Mutating a minibinder against an L,D-transpeptidase

The target was the catalytic domain of an L,D-transpeptidase from Bacillota: MTIRVYKAQRALEAWRDGRCVLRAGVSLGPGAAEGRKLREGDLRTPEGGYFVCAKNASSKYYLSLGISYPNARDAREGFARGEITGEQLEAIISAEIGRRRPDWDTPLGGFVMIHGEHPGGRTGDWTAGCAALKNADMRALFEMAEIGDEVEILP

The starting design was a 92-residue minibinder: QLSEAEQRRRLAEHLEPSDDALYKALKRLRRRMEEKLEEAQRQGGGSGLSPAELAQEEVDEFFGEDEDADSDAVRFARRVLTRALAEFLRSQ

The predicted pose of the binder on its target:
Amino acid sequence: MTIRVYKAQRALEAWRDGRCVLRAGVSLGPGAAEGRKLREGDLRTPEGGYFVCAKNASSKYYLSLGISYPNARDAREGFARGEITGEQLEAIISAEIGRRRPDWDTPLGGFVMIHGEHPGGRTGDWTAGCAALKNADMRALFEMAEIGDEVEILP
Amino acid sequence: QLSEAEQRRRLAEHLEPSDDALYKALKRLRRRMEEKLEEAQRQGGGSGLSPAELAQEEVDEFFGEDEDADSDAVRFARRVLTRALAEFLRSQ
């Protein structure tokens, strides 16, 4: 299955066998329109190719799917900016080619999720860069999603 | 579709290897390792080597003794592939 997040449209689609099987609205963070995520704390949503690397049925935001940010491109660029070490770069690329969760504790940030609603009922661009769905949509997505499913995040 | 020889050639060049090339090389390395582990199981046991040691041996065998493989790009590829293969073995 492929999950597609369209940042400008605030939309998420799930695709299976060339068919769109889910369409949902998403809430992002206040940095989403400023460009793709580059580092911890920028409140931006990543752009590019990722995969589902975690599933959690016990989230304060209902259900969550972990996204494999940073990917190799994010890491190569962060290294070029001097923000991560060569060891961190190698570990992140190794995780991506091995289809495993990358190190989320580097200066590039991590813990980018697709998840359910804020328990306090927040609306608008309330996340720190994650993609939030209505709980009904998040449940439908979570039931279909598997570790390793492709995630495409588009501007 | 790249052959094994072409994958090694691209990794041995003085260009930084693409992530796709690294991914394909890892797929091949994992298959080779799985075959060796299955054969060892049939013959009554493993080597006693750690995942890191097994990964290092397999990557060394994959690249061989080619002196052209001593570039910065190849050393980088060896480290990345060894780490990824070791993590695969730890997850077994």

The site was a largely helical surface of the target, where nonpolar Ile93 and Ile97 lay among charged Arg76, Glu90, Glu96 and Arg100. The binder approached mainly with its second and fourth helices and a loop. All structures and binding effects here were predicted by computer, and none was measured. Each mutant was built on and compared with the reference, the best design up to that point.

We began with A84L, in the binder's fourth helix, where alanine rested against the target's Ser94 and Ile97. The mutant scored far below the reference. No reliable binding arrangement emerged, perhaps because leucine was too bulky for that spot.

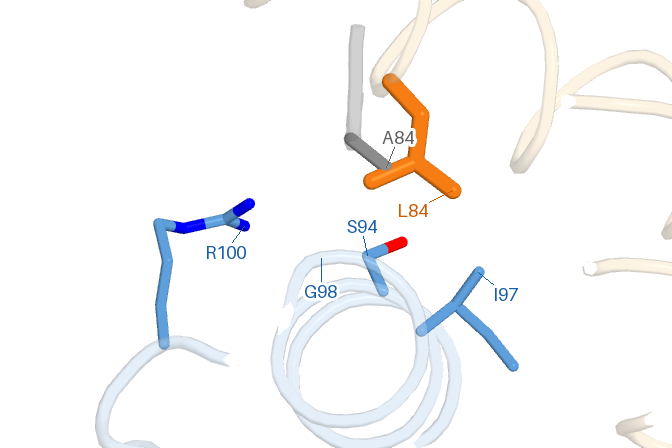
A84L beside the target's Ser94, Ile97, Gly98 and Arg100, with the old side chain gray, the new one orange and target residues blue. Each close-up shows one of several predicted models, with close polar atoms joined by dashes; only those that persist from model to model count as bonds in the text.

E16A/A84G shortened the same alanine and removed a loop glutamate that formed a salt bridge with the target's Arg76. It ranked far worse, and its placement was uncertain. Glycine offers no side chain and tends to destabilize helices, though either mutation could have contributed.

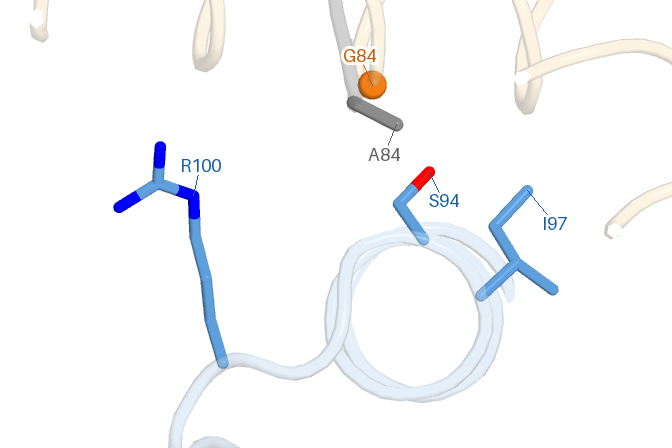
A84G with the target's Ser94, Ile97 and Arg100.

F76H/R79Q changed two fourth-helix residues: Phe76 lay against the target's Glu90 and Ile93, and Arg79 paired with Glu90. The combination was predicted to be severely damaging. It found no convincing fit, plausibly because a greasy ring and a complementary charge went together.

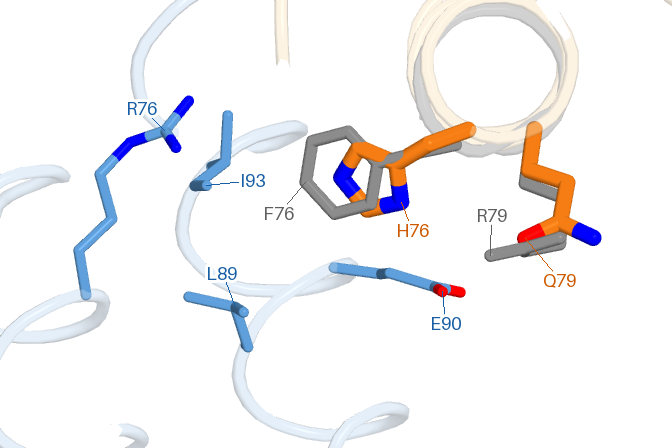
F76H/R79Q overlaid on the reference pose, with the target's Arg76, Leu89, Glu90 and Ile93.

Farther along that helix came E87R/F88Q. The binder's Glu87 leaned on the target's Arg100, which Phe88 only grazed. This mutant fell far below the reference and could not be placed with confidence. Repulsion between arginines was one possible cause, lost support from phenylalanine another.

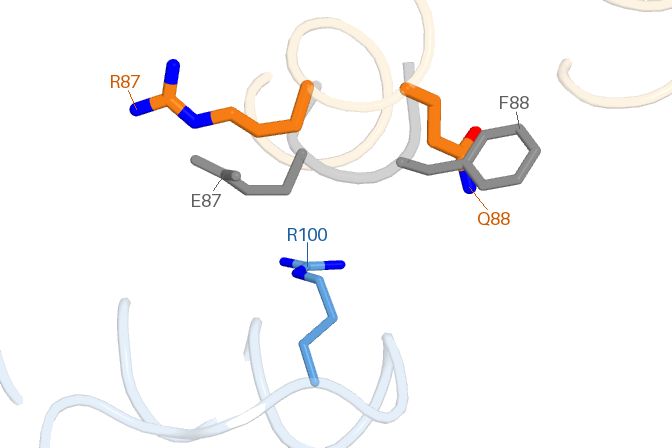
E87R/F88Q overlaid on the reference pose, with the target's Arg100.

In D19S/L81G, the second-helix aspartate had touched the target's Ala72 and paired with Arg76, while sitting near the like-charged Glu96. The leucine had just brushed the target's Ile97. The ranking was far worse, with no dependable pose. A glycine within the fourth helix may have mattered as much as the missing salt bridge.

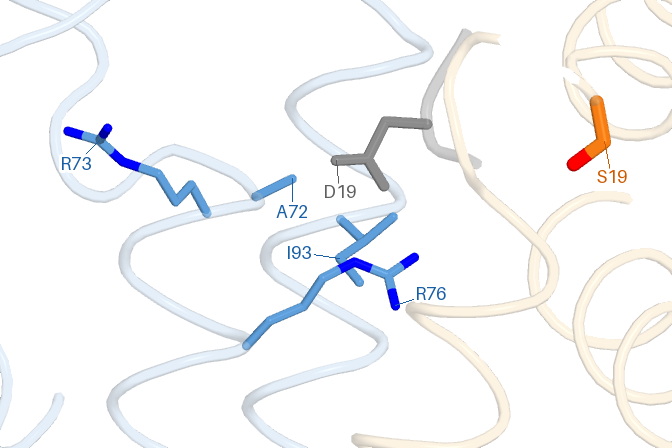
D19S overlaid on the reference pose, with the target's Ala72, Arg73, Arg76 and Ile93.

Y23D/E87Q replaced a second-helix tyrosine lying on the target's Ile97 and neutralized the glutamate beside Arg100. The prediction was heavily damaging, and the complex was again ill defined. Short, charged aspartate would cover isoleucine poorly, but the two effects could not be separated.

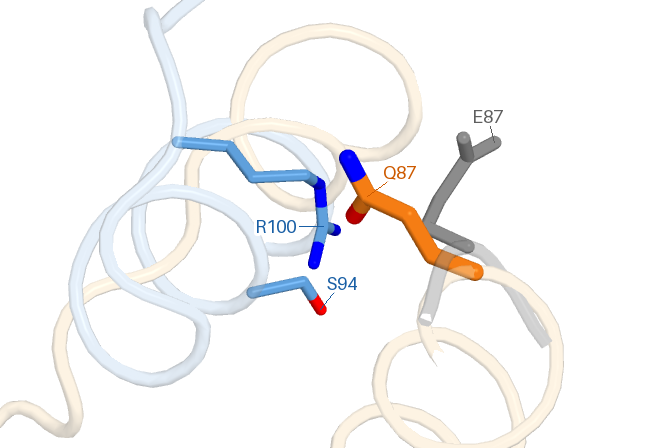
E87Q overlaid on the reference pose, with the target's Ser94 and Arg100.

L11F/D19L combined a first-helix position, where leucine had no lasting target contact, with the aspartate between the target's Arg76 and Glu96. It scored above the reference and took its place. Phe11 met the target's Phe79, and Leu19 kept the contact with Ala72. The binder's Arg8 also reached the target's Phe79 and Gly82, and its Phe76 reached Leu89. Broader nonpolar contact and relief of repulsion from Glu96 may together have outweighed the lost salt bridge.

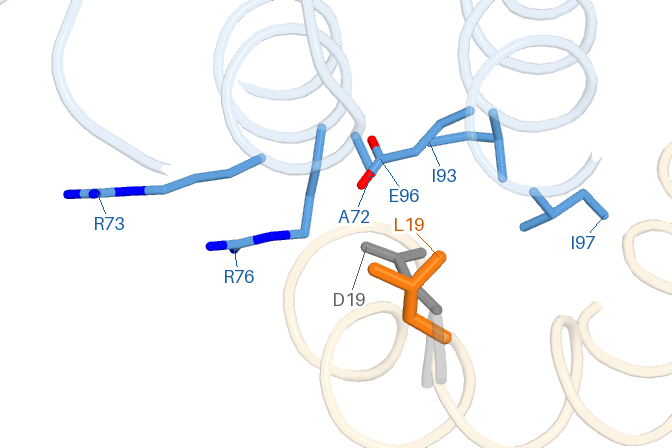
D19L with the target's Ala72, Arg73, Arg76, Ile93, Glu96 and Ile97.

E16A/R83F removed the loop's salt bridge to the target's Arg76, along with a fourth-helix arginine spanning the target's Ala91 and Ser94. It ranked worse. Ala16 hardly reached Arg76, and Phe83 held only Ser94. A rigid ring may have followed this surface less well than a flexible chain.

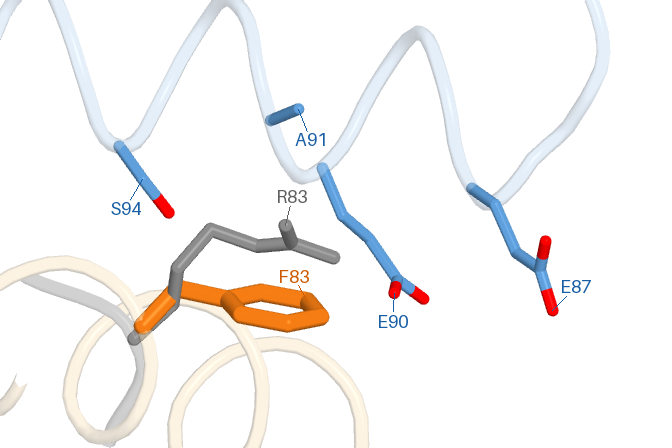
R83F with the target's Glu87, Glu90, Ala91 and Ser94.

L19Y enlarged the leucine that touched the target's Ala72. This mutation was predicted to be damaging. Tyrosine lay against the target's Glu96 and Ile97 instead, and the binder's Glu16 stopped packing against Arg76. The ring probably did not fit where leucine had.

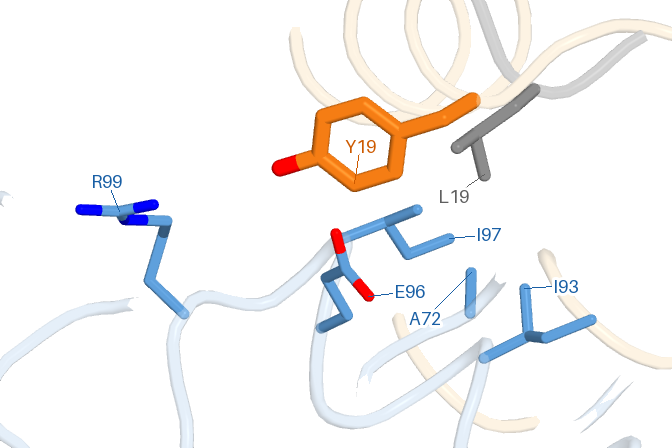
L19Y with the target's Ala72, Ile93, Glu96, Ile97 and Arg99.

A12K/R83F paired the same change over the target's Ala91 and Ser94 with one in the first helix, where Ala12 touched the target's Arg76 and made a backbone hydrogen bond to it. The mutant scored below the reference. Phe83 kept both neighbors, but Lys12 made no lasting contact, possibly repelled by Arg76. New contacts from the binder's Phe11 to Arg76 and from its Arg30 to the backbone of Gly98 evidently did not compensate.

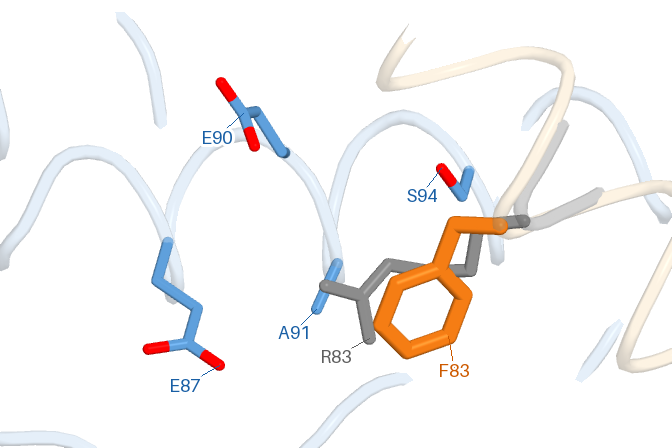
R83F with the target's Glu87, Glu90, Ala91 and Ser94.

E16A/L26Y took away the glutamate paired with the target's Arg76 and enlarged a second-helix leucine resting on Ile97. Predicted to be advantageous, it became the reference. Ala16 only skimmed Arg76, while Tyr26 covered the target's Ile97 and Gly98. Glycine leaves room for a flat ring, which could explain the gain, although L26Y was never tested alone. The loop's salt bridge appeared dispensable here.

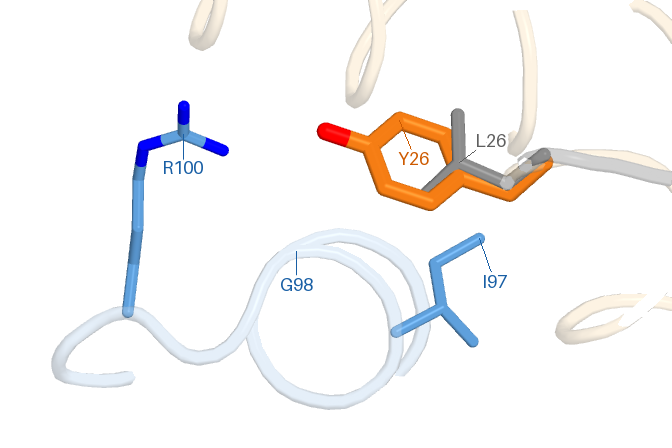
L26Y with the target's Ile97, Gly98 and Arg100.

L19A/Y26F trimmed the leucine, now against the target's Ala72 and Glu96, and removed the hydroxyl from the ring over Ile97 and Gly98. The pair was predicted to be tolerated, ranking about level, so the reference stayed. Phe26 kept both contacts, suggesting that the ring mattered more than the hydroxyl. Ala19 made only glancing contacts, perhaps offset by a new backbone hydrogen bond from the binder's Ala16 to the target's Arg76.

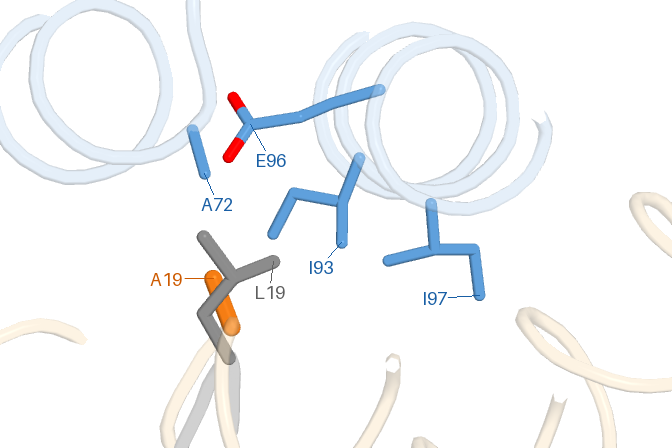
L19A with the target's Ala72, Ile93, Glu96 and Ile97.

R79Y changed only the binder's arginine that formed a salt bridge with the target's Glu90. It ranked far worse. Tyrosine still touched Glu90 but could not pair with its charge. The binder's Pro17 also lost its backbone hydrogen bond to the target's Arg76. Together with F76H/R79Q, this pointed to a need for positive charge here.

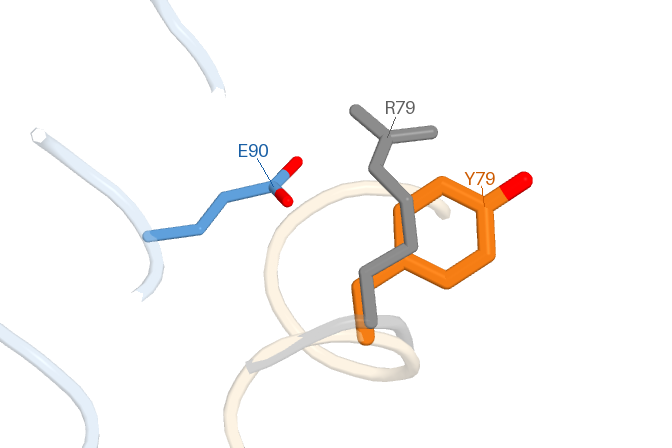
R79Y with the target's Glu90.

In V80T/E87Q, the fourth-helix valine had sat against the target's Glu90, Ile93 and Ser94, and the glutamate by now scarcely reached Arg100. The mutant came in below the reference. Gln87 packed against Arg100. Thr80 kept Glu90 and a backbone hydrogen bond to Ser94, but no longer packed against Ile93 or Ser94. Trading a methyl for a hydroxyl probably suited this spot poorly, though glutamine may have shared the cost.

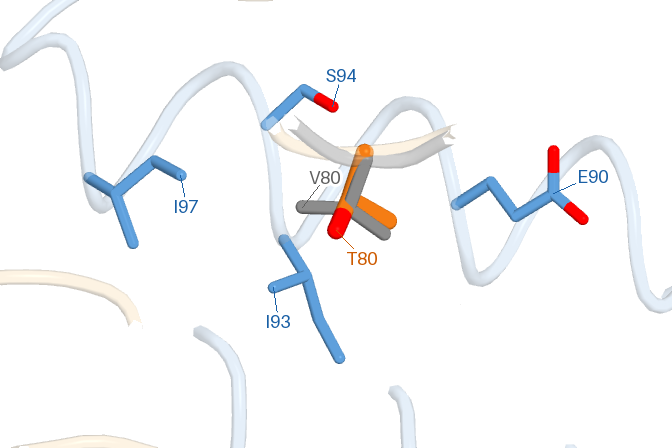
V80T with the target's Glu90, Ile93, Ser94 and Ile97.

A12R/A16I enlarged two binder alanines, the first touching the target's Ala80 and the second at the fringe of Arg76. The result was a worse ranking. Arg12 touched Ala80 and hydrogen-bonded to its backbone, while Ile16 remained peripheral. The binder's Arg9 lost Ala80, but Arg8 and Phe11 gained contacts, so the interface offered no clear explanation.

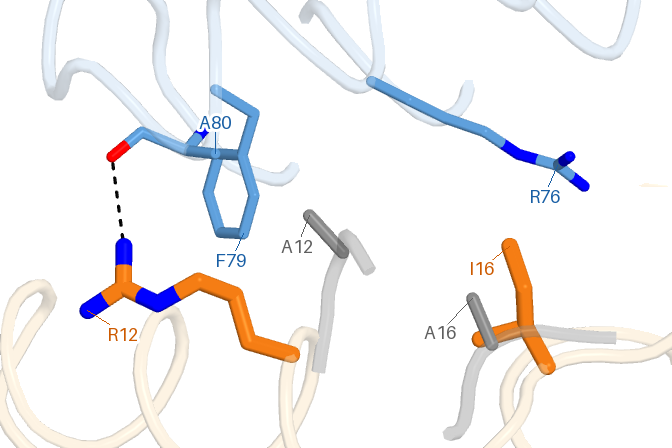
A12R/A16I with the target's Arg76, Phe79 and Ala80.

V80A shrank the valine nestled among the target's Glu90, Ile93 and Ser94. On its own, it was predicted to be damaging. Alanine retained only the backbone hydrogen bond to Ser94, and the binder's Ala84 lost that serine, although Phe11 and Leu19 gained contacts. As with threonine, valine's nonpolar packing seemed hard to replace.

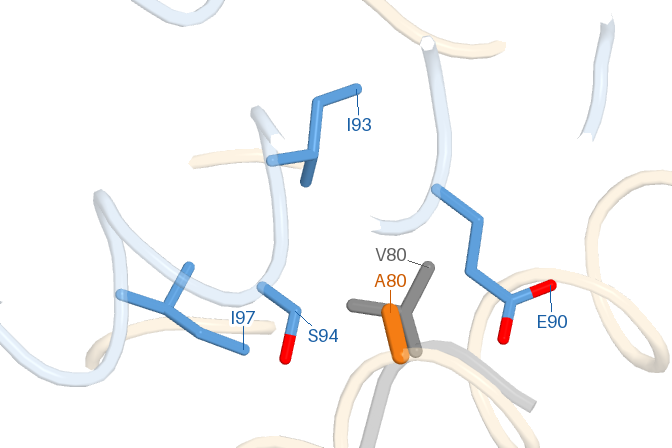
V80A with the target's Glu90, Ile93, Ser94 and Ile97.

Y23E put an acid in place of the binder's tyrosine on the target's Ile97. It ranked better and was carried forward as the reference. Glu23 still packed against Ile97, but lay near the target's negative Glu96, so the contacts did not explain the gain. Glutamate is longer and more helix-friendly than the aspartate tried earlier, but that mutant also carried E87Q and lacked Tyr26.

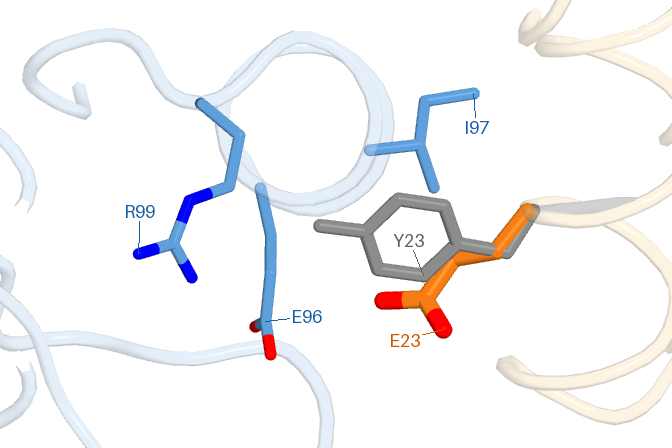
Y23E with the target's Glu96, Ile97 and Arg99.

P17E/Q43R changed the loop proline whose backbone hydrogen-bonded to the target's Arg76, and a second-helix glutamine with no lasting target contact. It scored below the reference. Neither new residue engaged the target, and the binder's Arg8, Ala12 and Leu19 lost interactions with the target's Phe79, Ala80 and Glu96, respectively. Proline's rigidity may have held this region in position.

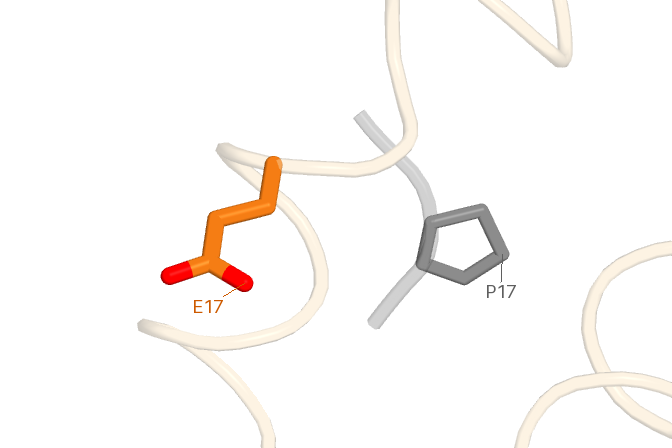
P17E with the reference binder overlaid on the mutant's pose, and no target residue near enough to draw.

The best design overall was therefore the Y23E mutant, carrying L11F/E16A/D19L/Y23E/L26Y. It ranked far better than the start and had a confidently predicted interface: QLSEAEQRRRFAEHLAPSLDALEKAYKRLRRRMEEKLEEAQRQGGGSGLSPAELAQEEVDEFFGEDEDADSDAVRFARRVLTRALAEFLRSQ

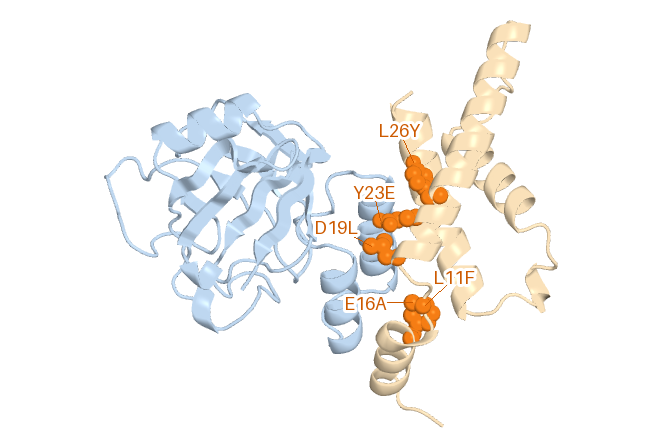
The final complex, with the target pale blue, the binder pale orange and side chains differing from the start as orange spheres.

What did this target want? On the binder's fourth helix, the predictions favored Arg79 opposite the target's Glu90, nonpolar Val80 against Ile93, and small Ala84 between Ser94 and Ile97. Phe76, Arg83 and Glu87 also carried the interface, though they were only changed in pairs of mutations.

On the binder's second helix, the predictions favored a modest nonpolar residue at 19, glutamate at 23, and an aromatic ring at 26 over the target's Ile97 and Gly98. Nearer the binder's amino terminus, Arg8 lay on the target's Phe79, while Ala12 and Pro17 held its Arg76 through backbone hydrogen bonds. Phe11 arrived with a gain, but its contacts came and went.

The predictions argued against losing the charge at binder position 79, shrinking Val80, or adding bulk at 84 or 19. Less certainly, they disfavored long basic residues at 12, phenylalanine at 83, replacing Pro17, and glycine within the fourth helix.